# Replacing residues in a minibinder against thioredoxin

The target was thioredoxin: MIYGGYDPGPSNVVIIKSEEGFKSEFSKVKDGSLPAIFYFTAVWCGPCRLISPIIGQLSQKYPHVTTYKIDIDEEDLGKTLSELNITSVPTFHFFQNGKRAAEVVGADVERLKSTMEKLY

The starting minibinder was: SMILNALREYVKELKDILRYGIVVTAQEQIDTLEELKALSRAEGGDEVLELILNAPIQVFGEASESEVDDVIANTIILLNQFIRRNSQ

Co-folded model of the target and the binder:
Amino acid sequence: MIYGGYDPGPSNVVIIKSEEGFKSEFSKVKDGSLPAIFYFTAVWCGPCRLISPIIGQLSQKYPHVTTYKIDIDEEDLGKTLSELNITSVPTFHFFQNGKRAAEVVGADVERLKSTMEKLY
Amino acid sequence: SMILNALREYVKELKDILRYGIVVTAQEQIDTLEELKALSRAEGGDEVLELILNAPIQVFGEASESEVDDVIANTIILLNQFIRRNSQ
Repeated sequence: MIYGGYDPGPSNVVIIKSEEGFKSEFSKVKDGSLPAIFYFTAVWCGPCRLISPIIGQLSQKYPHVTTYKIDIDEEDLGKTLSELNITSVPTFHFFQNGKRAAEVVGADVERLKSTMEKLY
Repeated sequence: SMILNALREYVKELKDILRYGIVVTAQEQIDTLEELKALSRAEGGDEVLELILNAPIQVFGEASESEVDDVIANTIILLNQFIRRNSQ
């Protein structure tokens, strides 16, 4: 099933825009144990402009890992974002084996790269 | 190292551009970033620095004239991050 209108290609960046989309994809990550990265961003996030191509380039090295891009100002995700307590952007949650294995807060390119190397 | 000193000099130049309202073009920044990539590779290369230099090259290539200063400001953030971690 493809949610958000995207067919995840080798880099596998998928945009999530609704609570239902998040629930659907997250169940694959939790129940299906699919490795995934949740990338939280915002239009007003200056550093995200440079981080987005960086995560895109890094994701090409791990085509088996889907990167879900989530705008924290998306109106249809308010309950999820409140429950996740995302207070700054960019923030990355790294999932492996049905659990969140790591978190990177901020535009920390070294930690983003080293975390992906460690996990995947 | 030559690359760390070159990065520090470029950050200083970028800060002056923003502080004094100096008009620069996206292509000028791309050219400088490509030179920094070449210098980095000549000193053995660094995968993190390649990512940090490639991203603004791509974004400057897409930027309108009104966006150039914003891209400069964000480039300073990432370059300082690398400089801080690689300075002792």

All structures and binding effects described here were computed, and none was measured in a laboratory.

## The loop before helix 3 and the middle of helix 4

The first round tried D46N, at a binder loop residue that had no stable contact with the target. Predicted binding came out far weaker than for the starting design, which was kept. Asn46 made no stable contact either, so the contacts did not explain the drop.

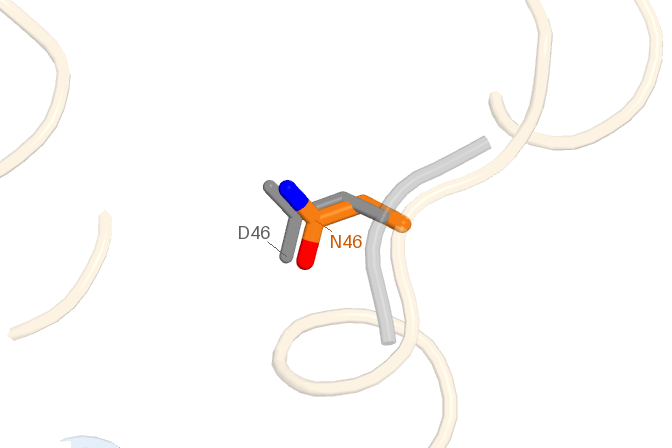
D46N, with the old side chain in gray and the new one in orange; target residues, blue in these close-ups, were too distant to draw here. Dashes in these pictures mark polar contacts in a single prediction; the text goes by what most predictions agree on, which may be fewer bonds.

Next came I77M in helix 4, where the binder's Ile77 only grazed target Pro47. The replacement helped predicted binding, and this variant became the current lead. Met77 rested against Pro47, probably because its longer, flexible side chain could reach a ring that isoleucine had only brushed.

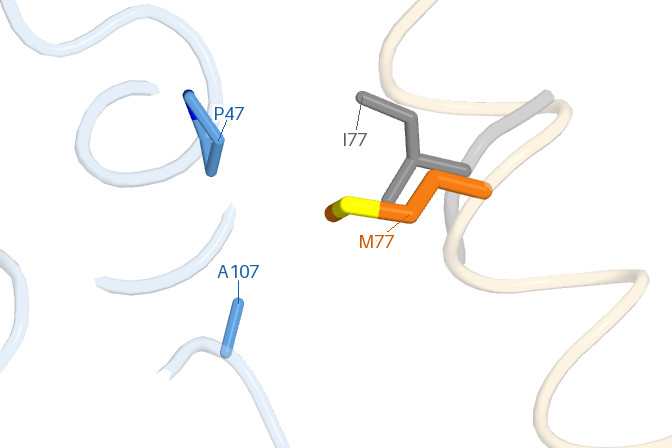
I77M with target Pro47 and Ala107.

Round 3 tried L78F, at a binder leucine that lay against target Leu50. Built into the current lead, it loosened modelled binding and was dropped. Phe78 touched target Pro47, Leu50, Ile51, Ile54, Ala107 and Val109. The ring may have fitted awkwardly among them; in any case, wider contact did not make a better design.

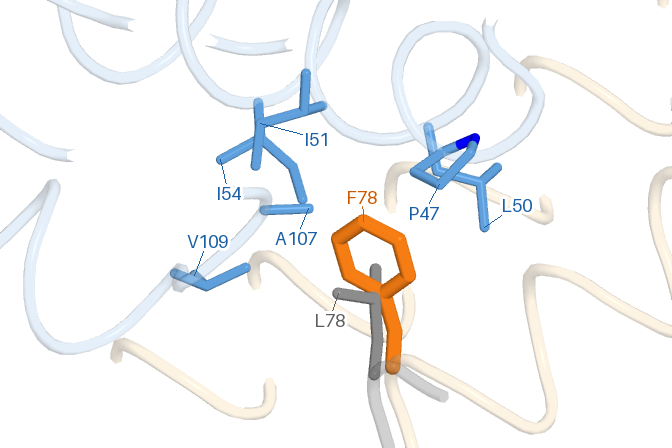
L78F among target Pro47, Leu50, Ile51, Ile54, Ala107 and Val109.

## The face of helix 3

L51R replaced a binder leucine nestled against target Ile54, Gln57, Leu58 and Val109. With arginine there, the binder was predicted to hold the target far more loosely, so leucine stayed. The variant could not be placed reliably on the target. A likely cause was the cost of burying a long, charged side chain in a mostly hydrophobic patch.

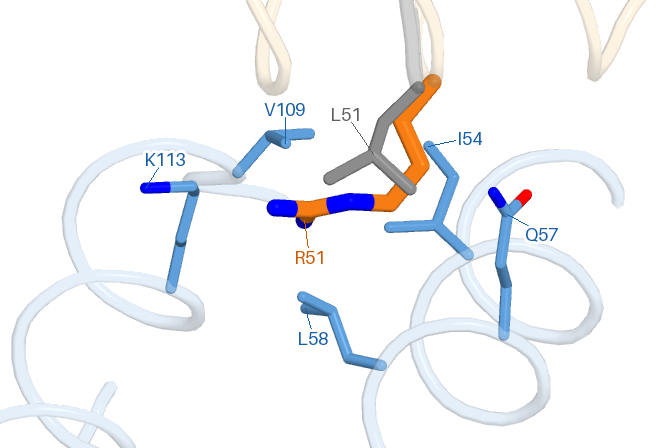
L51R laid onto the earlier design's pose, with target Ile54, Gln57, Leu58, Val109 and Lys113.

Round 5 tried E47I. In the current lead, Glu47 formed salt bridges with target Lys61 and Lys113 and leaned on the latter, though it also sat near the like charge of target Glu117. Following the replacement, computed binding was far weaker, and Glu47 was kept. The binder took a different pose, in which Ile47 had no lasting target contact. The attraction to the lysines had probably helped position helix 3 and outweighed any repulsion.

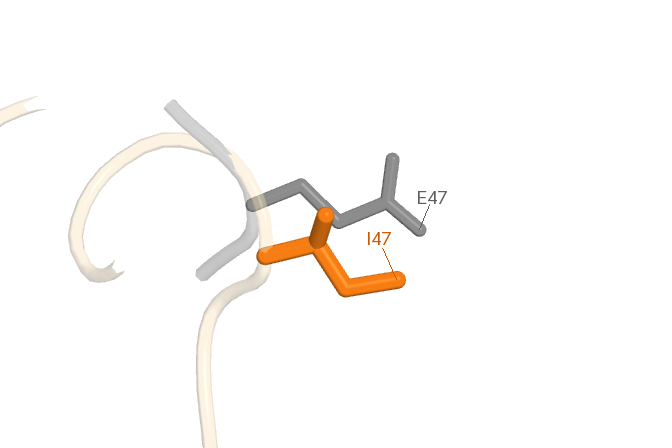
E47I with the old binder laid onto the new pose and no target residue near enough to draw.

A55Y put a large aromatic residue where the binder's Ala55 met target Leu50 and Ile54. Predicted binding strength fell far below that of the current lead, and the variant was discarded. No trustworthy pose emerged. The two helices probably approached closely here, with room for a methyl group but not for a tyrosine ring.

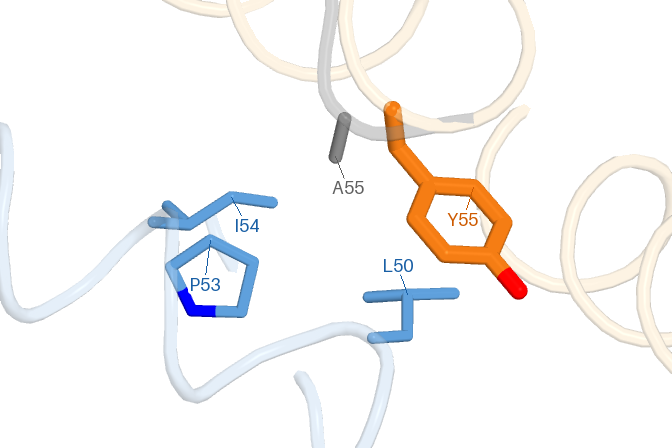
A55Y with target Leu50, Pro53 and Ile54.

Round 7 turned to L51F, again at the binder leucine that touched target Ile54, Gln57, Leu58 and Val109. It hurt predicted binding badly and was not kept. Phe51 still met Ile54, Gln57 and Leu58 but lost Val109. Since phenylalanine is also hydrophobic, the result suggested that size and shape mattered at this site.

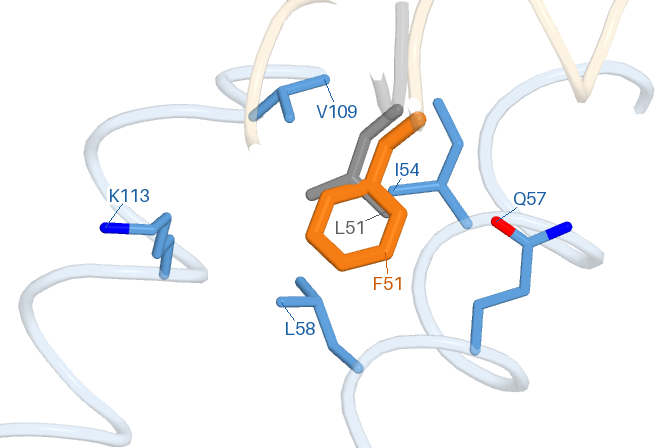
L51F with target Ile54, Gln57, Leu58, Val109 and Lys113.

## Around target Val109

Q81R changed a binder glutamine that hydrogen-bonded to the backbone of target Ala107 and Val109 and lay against Asp108. Introduced into the current lead, it greatly loosened modelled binding and was rejected. Arg81 kept touching Asp108 and formed a salt bridge with it, but the backbone hydrogen bonds were gone. Elsewhere, binder Leu78 reached target Ala107, and binder Arg85 traded its packing against target Glu110 for a salt bridge. The added charge pairs apparently could not stand in for the glutamine amide, which can both donate and accept hydrogen bonds.

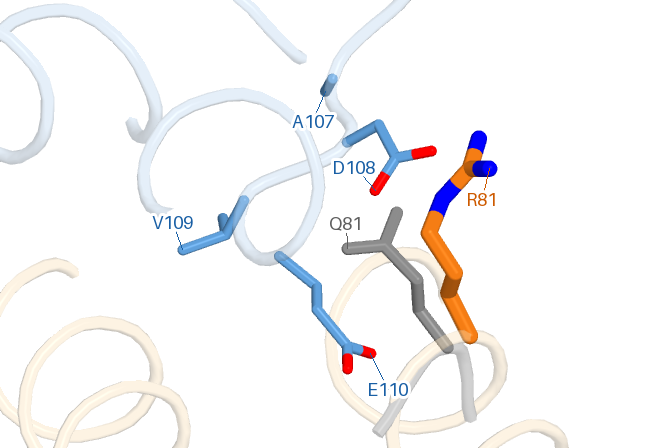
Q81R beside target Ala107, Asp108, Val109 and Glu110.

Round 9 tried L51Y at the binder leucine seated against target Ile54, Gln57, Leu58 and Val109. Once tyrosine was in place, the binder was expected to bind far more loosely, and the current lead stood. No reliable pose was found. Arginine, phenylalanine and tyrosine are all larger than leucine, so limited space was the simplest shared explanation.

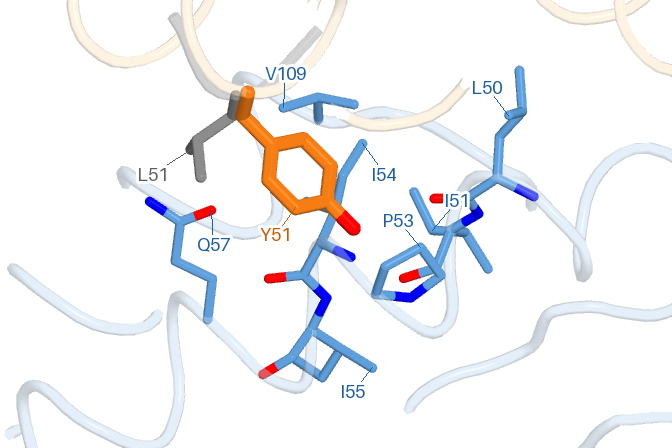
L51Y laid onto the earlier design's pose, with target residues including Leu50, Ile54, Gln57 and Val109.

## The edges of the hydrophobic patch

P56A replaced a proline within the binder's helix 3 that rested on target Leu50. Following this change, the binder was predicted to bind more strongly, and the variant carrying both I77M and P56A became the current lead. Ala56 only skimmed Leu50, while binder Ala55 gained contact with target Pro53 and binder Leu51 lost target Val109. Proline lacks the backbone NH used in helical hydrogen bonding, so alanine may have let the helix form more regularly and settle differently.

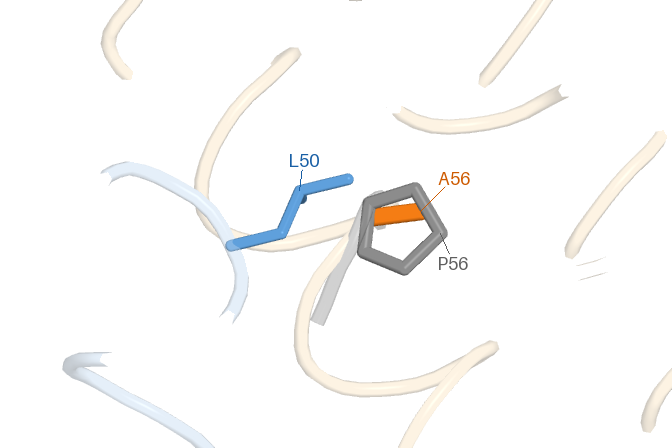
P56A next to target Leu50.

Round 11 tried V48I, at a binder valine touching target Val109, Glu110 and Lys113. Computed binding strength seemed about level with the current lead, so valine stayed. Ile48 met the same residues, binder Arg85 gained a salt bridge with target Glu110, and binder Ile52 lost target Val109. The site seemed to accept an extra carbon without profiting from it.

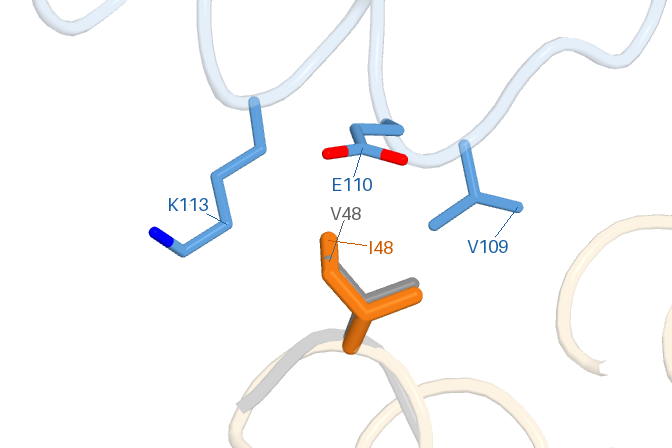
V48I with target Val109, Glu110 and Lys113.

Then there was E67M, which removed the binder glutamate paired with target Arg49. It made little difference to predicted binding and was not carried forward. Met67 hardly reached Arg49, but binder Asp70 formed a salt bridge with that arginine instead, which may have covered the loss.

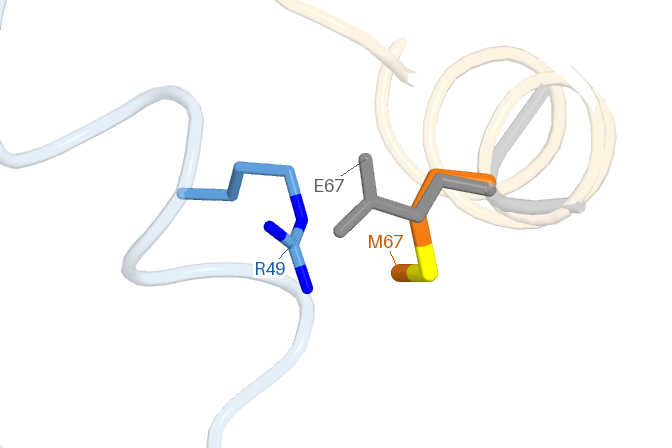
E67M near target Arg49.

V48Y returned to the binder valine lying against target Val109, Glu110 and Lys113. Engineered into the current lead, it sharply loosened predicted binding and was dropped. Tyr48 kept Val109 and Glu110 but lost Lys113. Binder Ile52 again left target Val109, and binder Arg85 again paired with target Glu110. Those shifts had also accompanied the neutral V48I, so the ring's bulk or the lost lysine contact was the likelier cause.

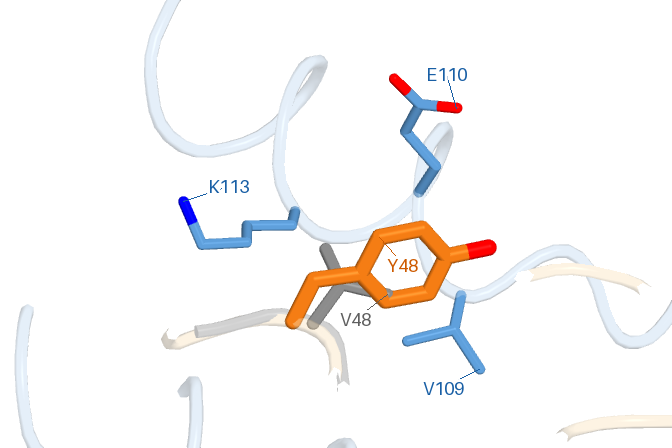
V48Y with target Val109, Glu110 and Lys113.

Round 14 tried R85H, where the binder's arginine formed a salt bridge with target Asp108 and leaned on Glu110. With histidine installed, the modelled binder held on about as before, and the current lead was unchanged. His85 touched Glu110 without the bridge to Asp108, suggesting that this charge pair contributed little.

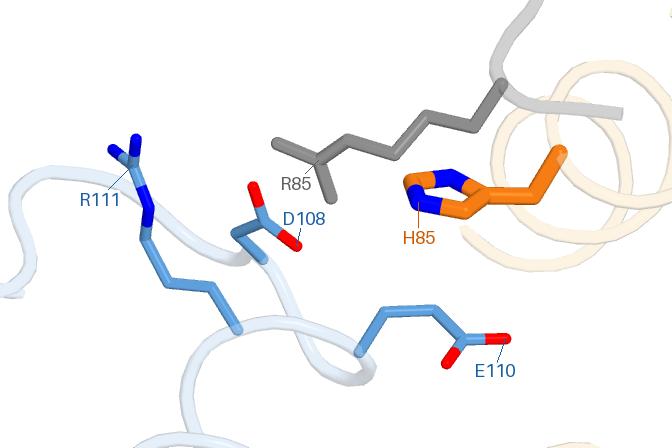
R85H with target Asp108, Glu110 and Arg111.

## Around target Arg49 and Leu50

Round 15 repeated L78F, now in the binder carrying Ala56, where Leu78 touched target Leu50 and Val109. After the replacement, predicted binding was about as strong as before, and leucine was retained. Phe78 met target Pro47, Leu50, Ile51, Ala107 and Val109, while binder Ile52 lost Val109 and binder Asn74 lost Leu50. The same replacement had been unfavorable in round 3, so P56A may have made the ring easier to accommodate.

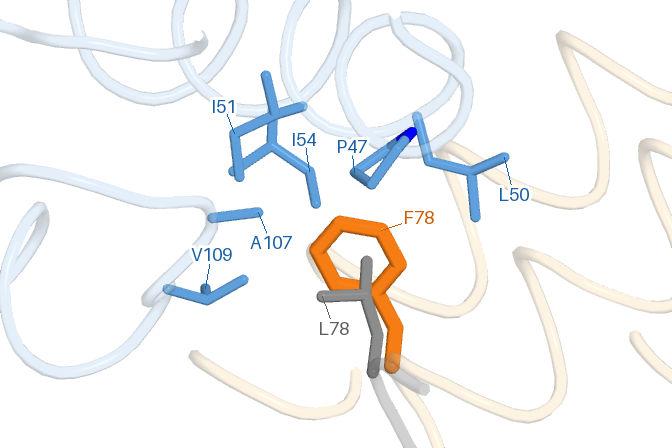
L78F with target Pro47, Leu50, Ile51, Ile54, Ala107 and Val109.

V59W enlarged a binder valine that sat against target Arg49 and Leu50. The variant's computed binding strength was far lower than the current lead's, and it was set aside. Trp59 kept both neighbors, but binder Ile52 lost target Val109 and binder Ala55 lost target Pro53. The bulky indole may have wedged helix 3 away from its seat.

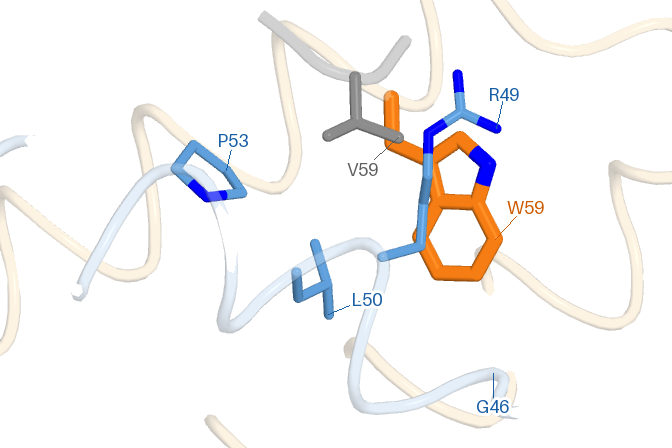
V59W with target Gly46, Arg49, Leu50 and Pro53.

Round 17 brought A56T, at the binder alanine that just brushed target Leu50. It left predicted binding essentially unchanged, and alanine stayed. Thr56 was just as lightly engaged with Leu50. This fitted the idea that the earlier gain had come from removing proline more than from anything particular to alanine.

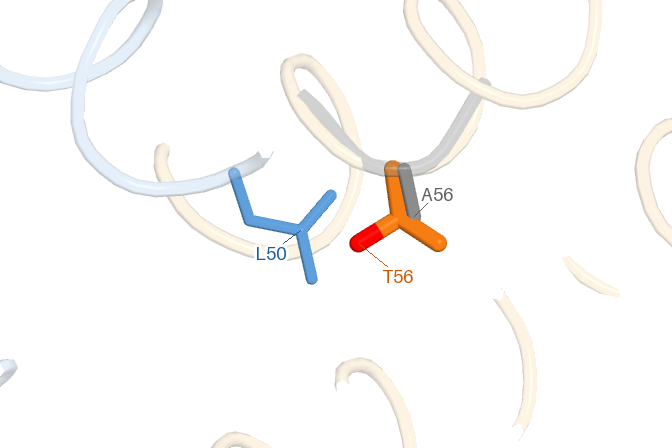
A56T next to target Leu50.

V71D placed an acid where the binder's Val71 had made only glancing contact with target Arg49. Added to the current lead, it preserved modelled binding but was not adopted. Asp71 lay against Arg49 and formed a salt bridge with it. Binder Glu67 also moved against that arginine, binder Gln58 reached target Pro53, and binder Asn74 lost target Leu50. Arg49 already had a partner in Glu67, so another acid perhaps had little to add.

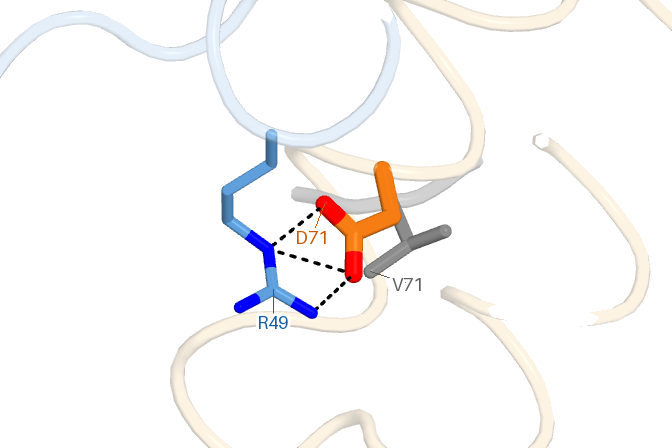
V71D beside target Arg49.

## The interface as a whole

The best design carried I77M and P56A and was predicted to bind far better than the starting one, with a confidently modelled interface.

Its sequence was: SMILNALREYVKELKDILRYGIVVTAQEQIDTLEELKALSRAEGGDEVLELILNAAIQVFGEASESEVDDVIANTIMLLNQFIRRNSQ

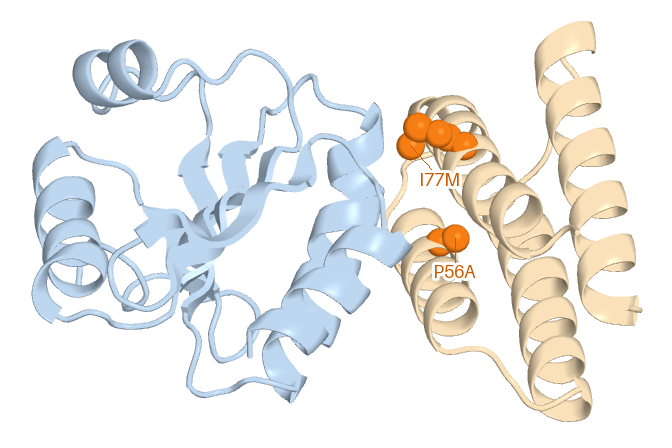
The whole final complex, with the target in pale blue, the binder in pale orange and the side chains changed by P56A and I77M as orange spheres.

On the binder's helix 3, the predictions favored compact hydrophobic side chains: Val48 and Ile52 against target Val109, Leu51 against target Ile54, Gln57 and Leu58, Ala55 against target Pro53 and Ile54, and Val59 against target Arg49 and Leu50. Isoleucine served about equally at position 48, and alanine or threonine was preferable to proline at 56. On helix 4, they favored a flexible Met77 reaching target Pro47, while leucine was enough at 78.

The polar binder residues that seemed to matter most were Glu47, paired with target Lys61 and Lys113, and Gln81, bonded to the target backbone at Ala107 and Val109. Binder Asn74 also bonded to the target backbone, at Gly46, but was never varied. The salt bridges from binder positions 67 and 85 could each be given up at little predicted cost, and adding one at 71 gained nothing.

The predictions argued against aromatic bulk at binder positions 48, 51, 55 and 59, arginine at 51 or 81, and loss of the acid at 47. They also favored keeping Asp46 over asparagine, even though it had no steady contact with the target.